Target, adhesin biosynthesis transcription regulatory protein: MNYLVQGNESAARLELLLKLTKIESEDIKAALHDHLVRGFKASHAAHINNVQQQNFVRAYKKLNSIAQIVEQIKELDWAHFKKQI

Starting nanobody, numbered sequentially along the chain: EVQLVESGGGVVQPGGSLRLSCAASGFTISSYTMYWYRQAAGIERELIARIRPDGRIGYVDSVKGRFTISRDNSENTMYLQMNSLRAEDTGLYYCAKDTLDPDRVGAIFIWGQGTLVTVSS

The predicted pose of the binder on its target:
């Protein structure tokens, strides 16, 4: 399931998600930003940053799994908030 | 007050060259990531080239080796040198300015009006 959609992220949210990963390559981070924030197609985002497509896809899948965990945390927090009002 | 004005388009034969200009006003061009896009009839605008404030340049495969992006900060103008033009390069060419809003979802681009490039014999 895709929790991270092309062009549908803010730079601030992406930066926080990236802090939860071991992704260190600046080119891969720039490609993810170009894809998820700027809305470039995955192939263009990888290419314009000199990132091999397979490496980009692997990084996206890792980041997407982190985003899934964040959504699960948000659901637990929301349930707790409702019990308090 | 932020404006981008493209110029330099025209009709050229295959194999020919054109140089496009993007004159910026209302902001300092070197402070923002700047882009060239193009749009053929019936197709969505496609990214072709980018230059960042630090001078790093990127191209998509279809133009790499044939097109060169540059800027002249003293003239507040970005350029696109297009060589070895092909019929498939025909379209309306736009420059675009990125915005710097880290909290906004997605990107907001400011666009010029476009300049028409026609490659035909």

All structures and binding outcomes below were predicted by a computer model rather than measured.

## Mutant 1: Y59R+D103F

Binder Y59 (CDR2) grazed target H47 and I48, and binder D103 (CDR3) grazed target S10 and A12. Predicted binding was essentially unchanged, so the starting design remained the parent. F103 packed against target A12, to no net benefit, while R59 stayed peripheral.

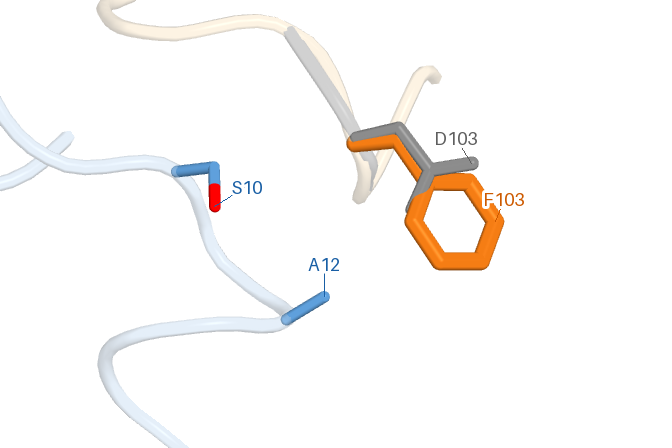
D103F beside target S10 and A12, with the old side chain gray, the new one orange and target residues blue. Dashes in these pictures mark polar contacts in a single prediction; the discussion ignores those that don't recur across predictions.

## Mutant 2: D98E+P102E+V105P

In CDR3, D98 formed a salt bridge with target R38, P102 made backbone hydrogen bonds with target A11 and A12, and V105 lay against target N8 and E9. The swaps were predicted to strengthen binding, and this mutant became the parent. All three positions kept their contacts, and E98 also packed against R38, although E102 approached the like-charged target E15. Binder G106 replaced A107 as the backbone partner of target V37. Glutamate's reach or proline's rigidity may have helped, but neither was isolated.

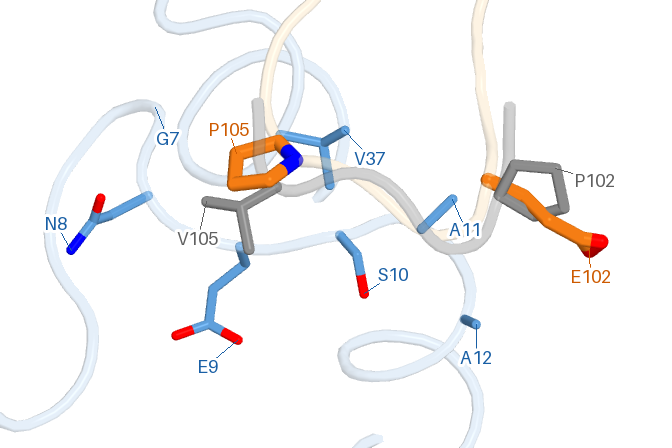
V105P and P102E beside target G7 through A12 and V37.

## Mutant 3: L100F+D103L

Binder L100 lightly contacted target H33 and R38, as D103 did target S10 and A12. Predicted binding was weaker. F100 gained packing against target H33 and V37 while L103 remained marginal, so the contacts did not explain the loss.

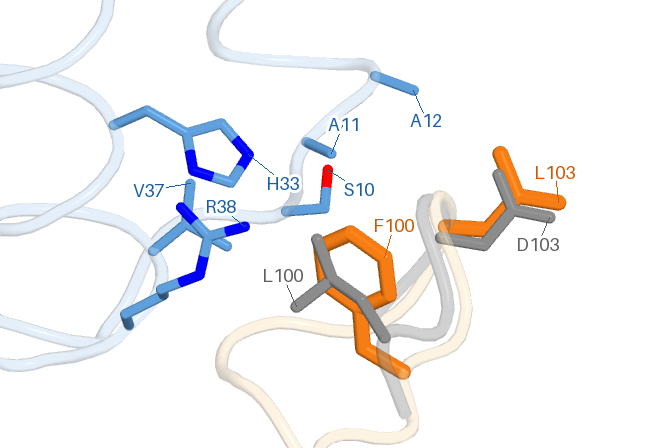
L100F+D103L near target S10, A12, H33, V37 and R38.

## Mutant 4: R52N+E98Y

Binder R52 skirted target A30 and N49, whereas E98 paired with target R38. The mutant was far less likely to bind, by the model. No reliable pose emerged, plausibly because tyrosine could not supply the negative charge that complemented R38.

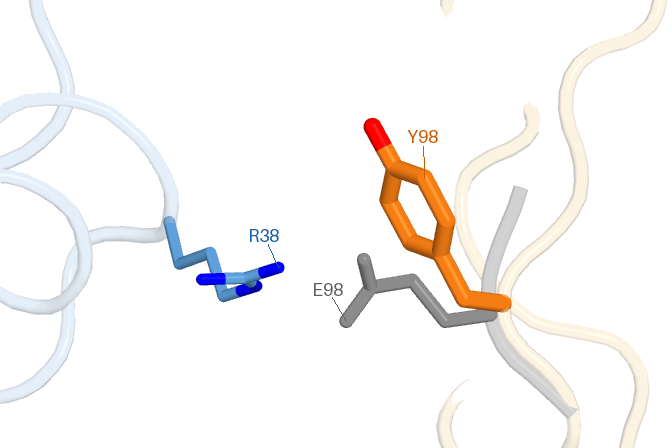
E98Y laid onto the parent's pose beside target R38.

## Mutant 5: R50Y+L100D+E102G

Binder R50 (CDR2) formed a salt bridge with target D34, packed against target I48 and hydrogen-bonded to target N49. L100 grazed target H33 and R38, and E102 bonded to the backbone of target A11 and A12. Predicted binding was much weaker. The binder could not be placed with confidence; loss of the arginine's contacts and a more flexible CDR3 were both possible causes.

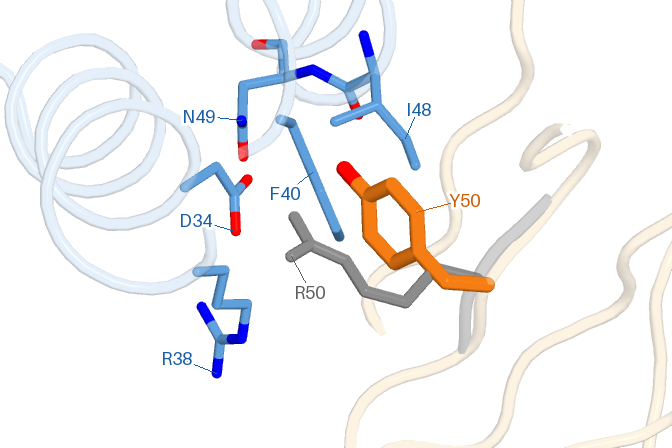
R50Y laid onto the parent's pose among target D34, R38, F40, I48 and N49.

## Mutant 6: P105E

Binder P105 rested against target N8 and E9. The swap was predicted to weaken binding. E105 only brushed target S10, and hydrogen bonds to target A11 and H47 disappeared elsewhere. Repulsion from target E9 may have displaced the loop.

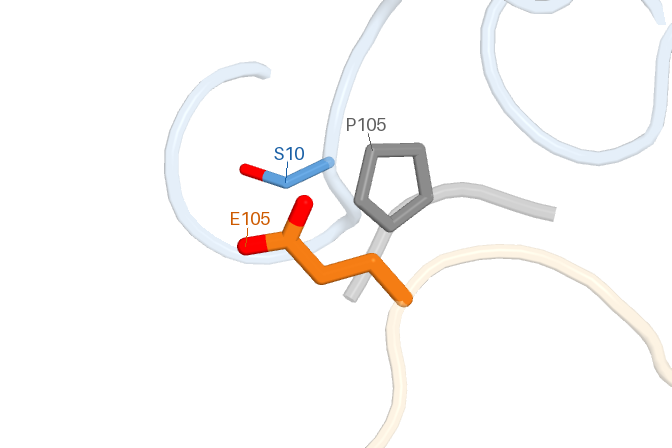
P105E near target S10, with the parent laid onto the mutant's pose.

## Mutant 7: P105H

The same proline, packed against target N8 and E9, became histidine. Predicted binding was about the same, and the parent was kept. H105 preserved both contacts, suggesting that this surface did not strictly require proline.

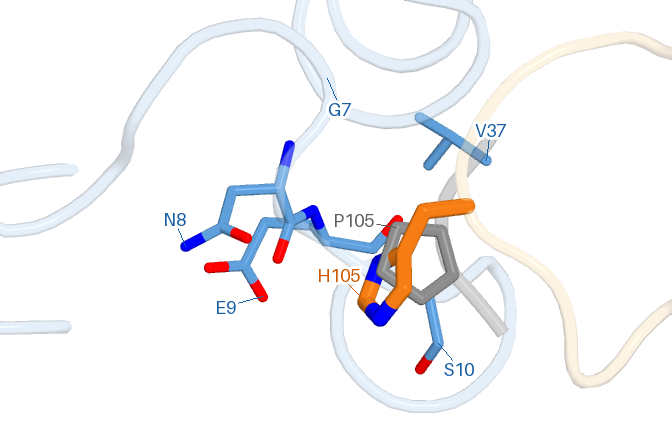
P105H beside target G7 through S10 and V37.

## Mutant 8: T33Y

Binder T33 (CDR1) had no consistent contact with the target. The mutant was predicted to bind more tightly and became the parent. Y33 packed against target R38, probably because its ring could span a gap that threonine could not. Aromatic faces generally suit arginine's flat, positively charged end.

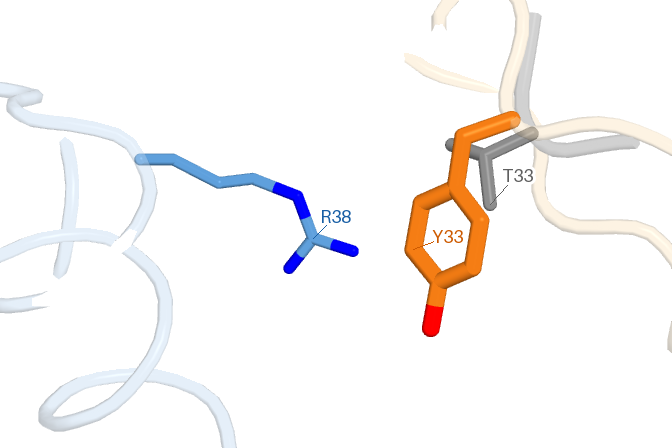
T33Y beside target R38.

## Mutant 9: P105H

In the Y33 parent, P105 still lay against target N8 and E9. Histidine again left predicted binding roughly level and was not retained. It hydrogen-bonded to the backbone of both residues, but binder E102 lost its bond to target A12, perhaps offsetting the gain.

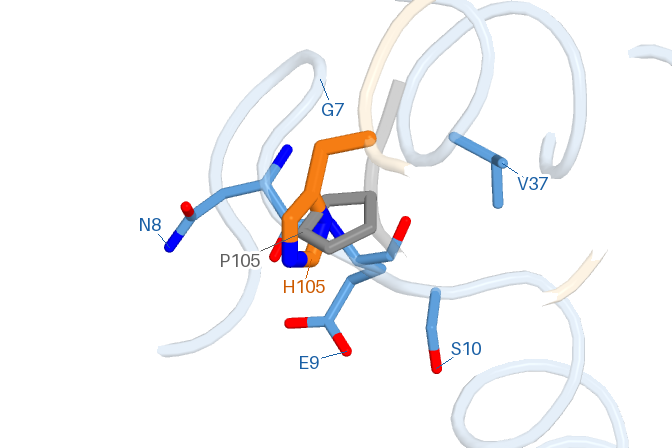
P105H with target G7 through S10 and V37.

## Mutant 10: G58M+E98D+F109Y

Binder G58 and F109 made glancing contact with target I48 and F40, respectively, and E98 paired with target R38. The combination was strongly disfavored by the calculation, and its pose was uncertain. Because D98 had formed the salt bridge in the starting design, crowding from the other swaps may have contributed.

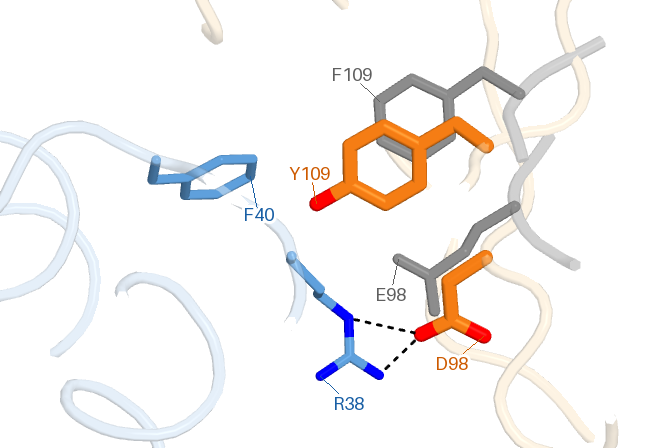
E98D and F109Y near target R38 and F40.

## Mutant 11: Y33T+P105V

Binder Y33 packed against target R38, and P105 against target N8 and E9. Restoring both starting residues was predicted to weaken binding. V105 kept its packing, whereas T33 lost contact. Given mutant 8, removing the tyrosine was the likelier cause, although binder G106 also shifted its backbone bond from target V37 to E9.

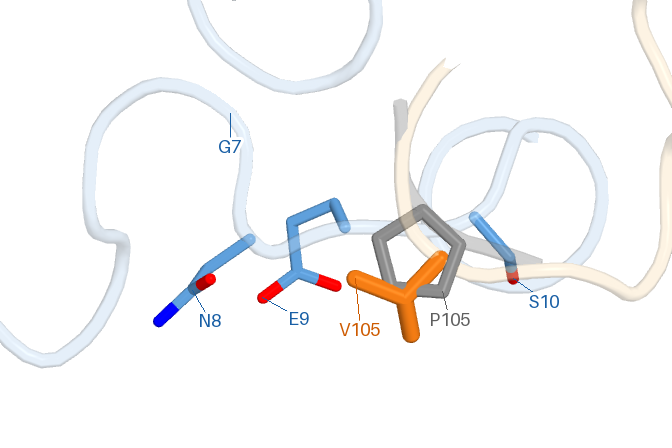
P105V beside target G7 through S10.

## Mutant 12: A107F

Binder A107 sat at the edge of target V37 and R38. The mutant was predicted to bind more weakly. F107 packed against R38, but binder E102 lost its backbone bond to target A12, suggesting that the added bulk shifted CDR3.

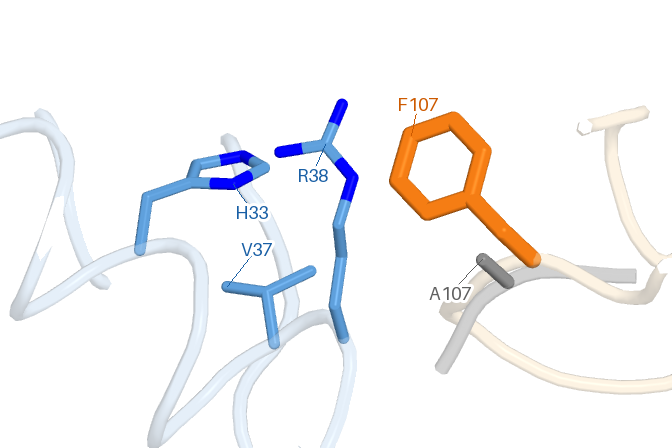
A107F near target H33, V37 and R38.

## Mutant 13: R50N+Y59G

Binder R50 engaged target D34, I48 and N49, while Y59 brushed target H47 and I48. Predicted binding was far weaker, with no dependable pose. Short, neutral asparagine probably could not replace the salt bridge to D34, though glycine may also have loosened CDR2.

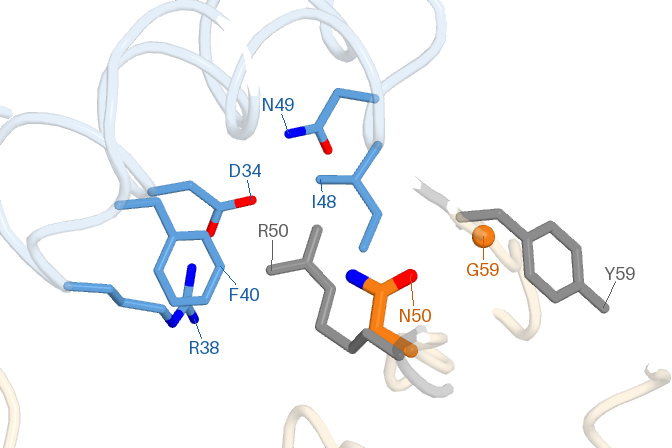
R50N+Y59G with target D34, R38, F40, I48 and N49.

## Mutant 14: E98Q+L100H

Binder E98 paired with target R38, and L100 lay loosely among target A11, H33, V37 and R38. The swaps were predicted to weaken binding greatly, and the model settled on no clear pose. Glutamine has glutamate's shape without its charge, which pointed to the salt bridge, although an effect of H100 could not be excluded.

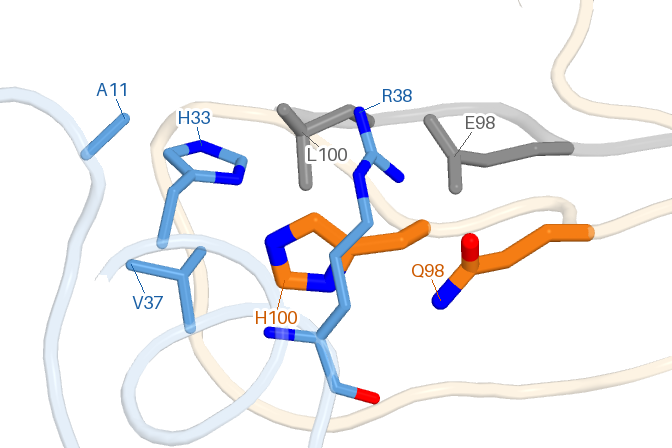
E98Q+L100H near target A11, H33, V37 and R38.

## Mutant 15: Y33E+E98W

Binder Y33 and E98 both packed against target R38, with E98 supplying the salt bridge. The mutant was less likely to bind, by the model. The roles were exchanged: E33 formed the bridge and W98 packed. R38 apparently preferred the parent's placement of acid and ring.

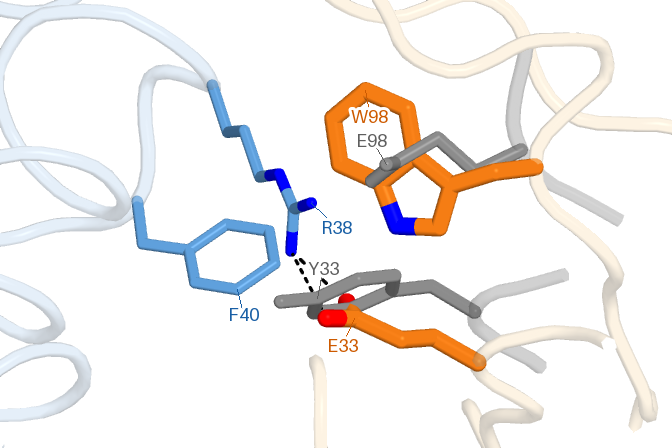
Y33E+E98W beside target R38 and F40.

## Mutant 16: Y35G

Binder Y35 (CDR1) hydrogen-bonded to target R38 and packed against target F40. This single swap made predicted binding much weaker. G35 made no stable contact, and binder R50 lost its packing against target I48. Tyrosine likely suited the site by offering a hydroxyl to the arginine and a ring to the phenylalanine.

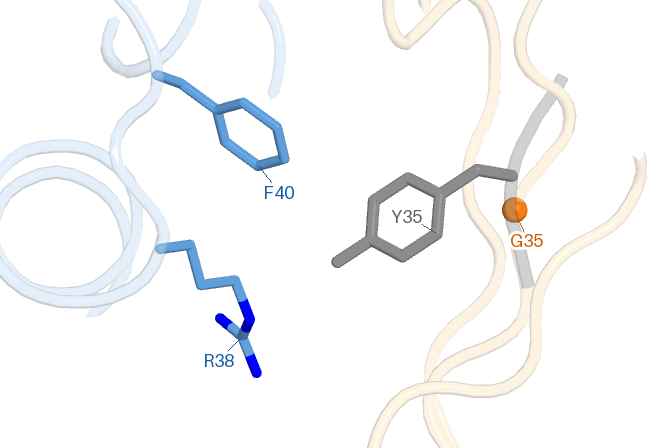
Y35G beside target R38 and F40.

## Mutant 17: E98W+L100D+E102N

Binder E98 paired with target R38, L100 grazed that residue and its neighbors, and E102 bonded to the backbone of target A11 and A12. The calculation strongly disfavored the mutant and gave no trustworthy pose. Unlike mutant 15, it had no acid at position 33 to compensate for W98, which may have mattered alongside the other swaps.

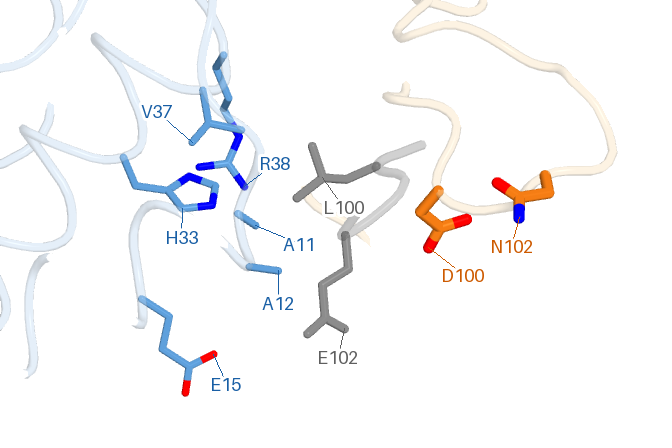
L100D and E102N laid onto the parent's pose near target A11, A12, E15, H33, V37 and R38.

## Mutant 18: E102P+D103L

Binder E102 bonded to the backbone of target A11 and A12 but lay near the acidic target E15, while D103 brushed target S10 and A12. Predicted binding was stronger, and both swaps were kept. P102 retained the backbone bonds, L103 stayed peripheral, and binder L100 now packed against target R38. Removing negative charge near E15 may have helped, although that close approach had also vanished in mutant 7 without benefit.

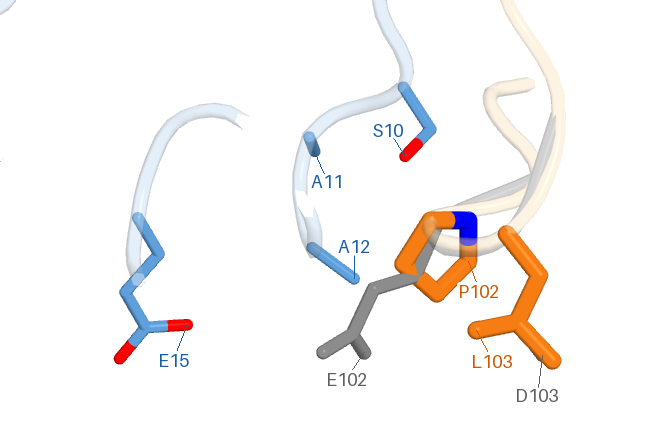
E102P+D103L beside target S10, A11, A12 and E15.

## Mutant 19: Y33E+P105L+G106M

Binder Y33 packed against target R38, P105 lay against target N8 and E9, and G106 bonded to the backbone of target V37. The mutant was predicted to bind far more weakly. E33 formed a salt bridge with R38, but L105 and M106 lost steady contact with the target. Replacing glycine may have prevented the loop from lying close.

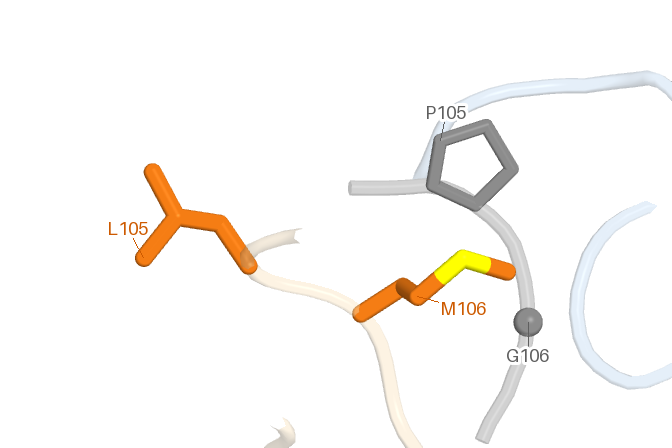
P105L and G106M, with the parent laid onto the mutant's pose.

## Final design and target preferences

Mutant 18 was the best design, with far stronger predicted binding than the start, from which it differed by T33Y+D98E+D103L+V105P.

Final sequence: EVQLVESGGGVVQPGGSLRLSCAASGFTISSYYMYWYRQAAGIERELIARIRPDGRIGYVDSVKGRFTISRDNSENTMYLQMNSLRAEDTGLYYCAKETLDPLRPGAIFIWGQGTLVTVSS

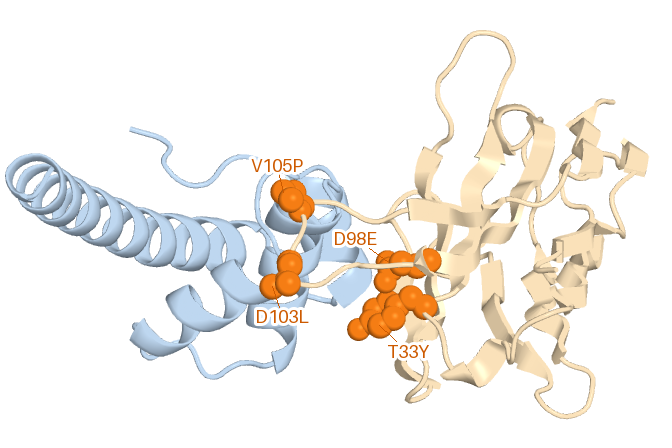
The final complex, with the target pale blue, the binder pale orange and side chains that differ from the start as orange spheres.

The predictions favored surrounding target R38 with an acid at binder position 98 and tyrosines at 33 and 35, the latter also covering target F40. They favored arginine at 50 against target D34, I48 and N49, while binder framework residues L47, V60, D61 and K64 covered target F40, H44, H47 and I48. In CDR3, the preferred loop made backbone bonds through P102 and G106 and placed proline or histidine at 105 against target N8 and E9.

The model disfavored glycine at 35, glutamate at 105 and phenylalanine at 107. It also disfavored every mutant that removed R50, G106 or the acid at 98, although each carried other swaps. Extra packing did not reliably strengthen predicted binding, particularly when CDR3 lost a backbone bond in exchange.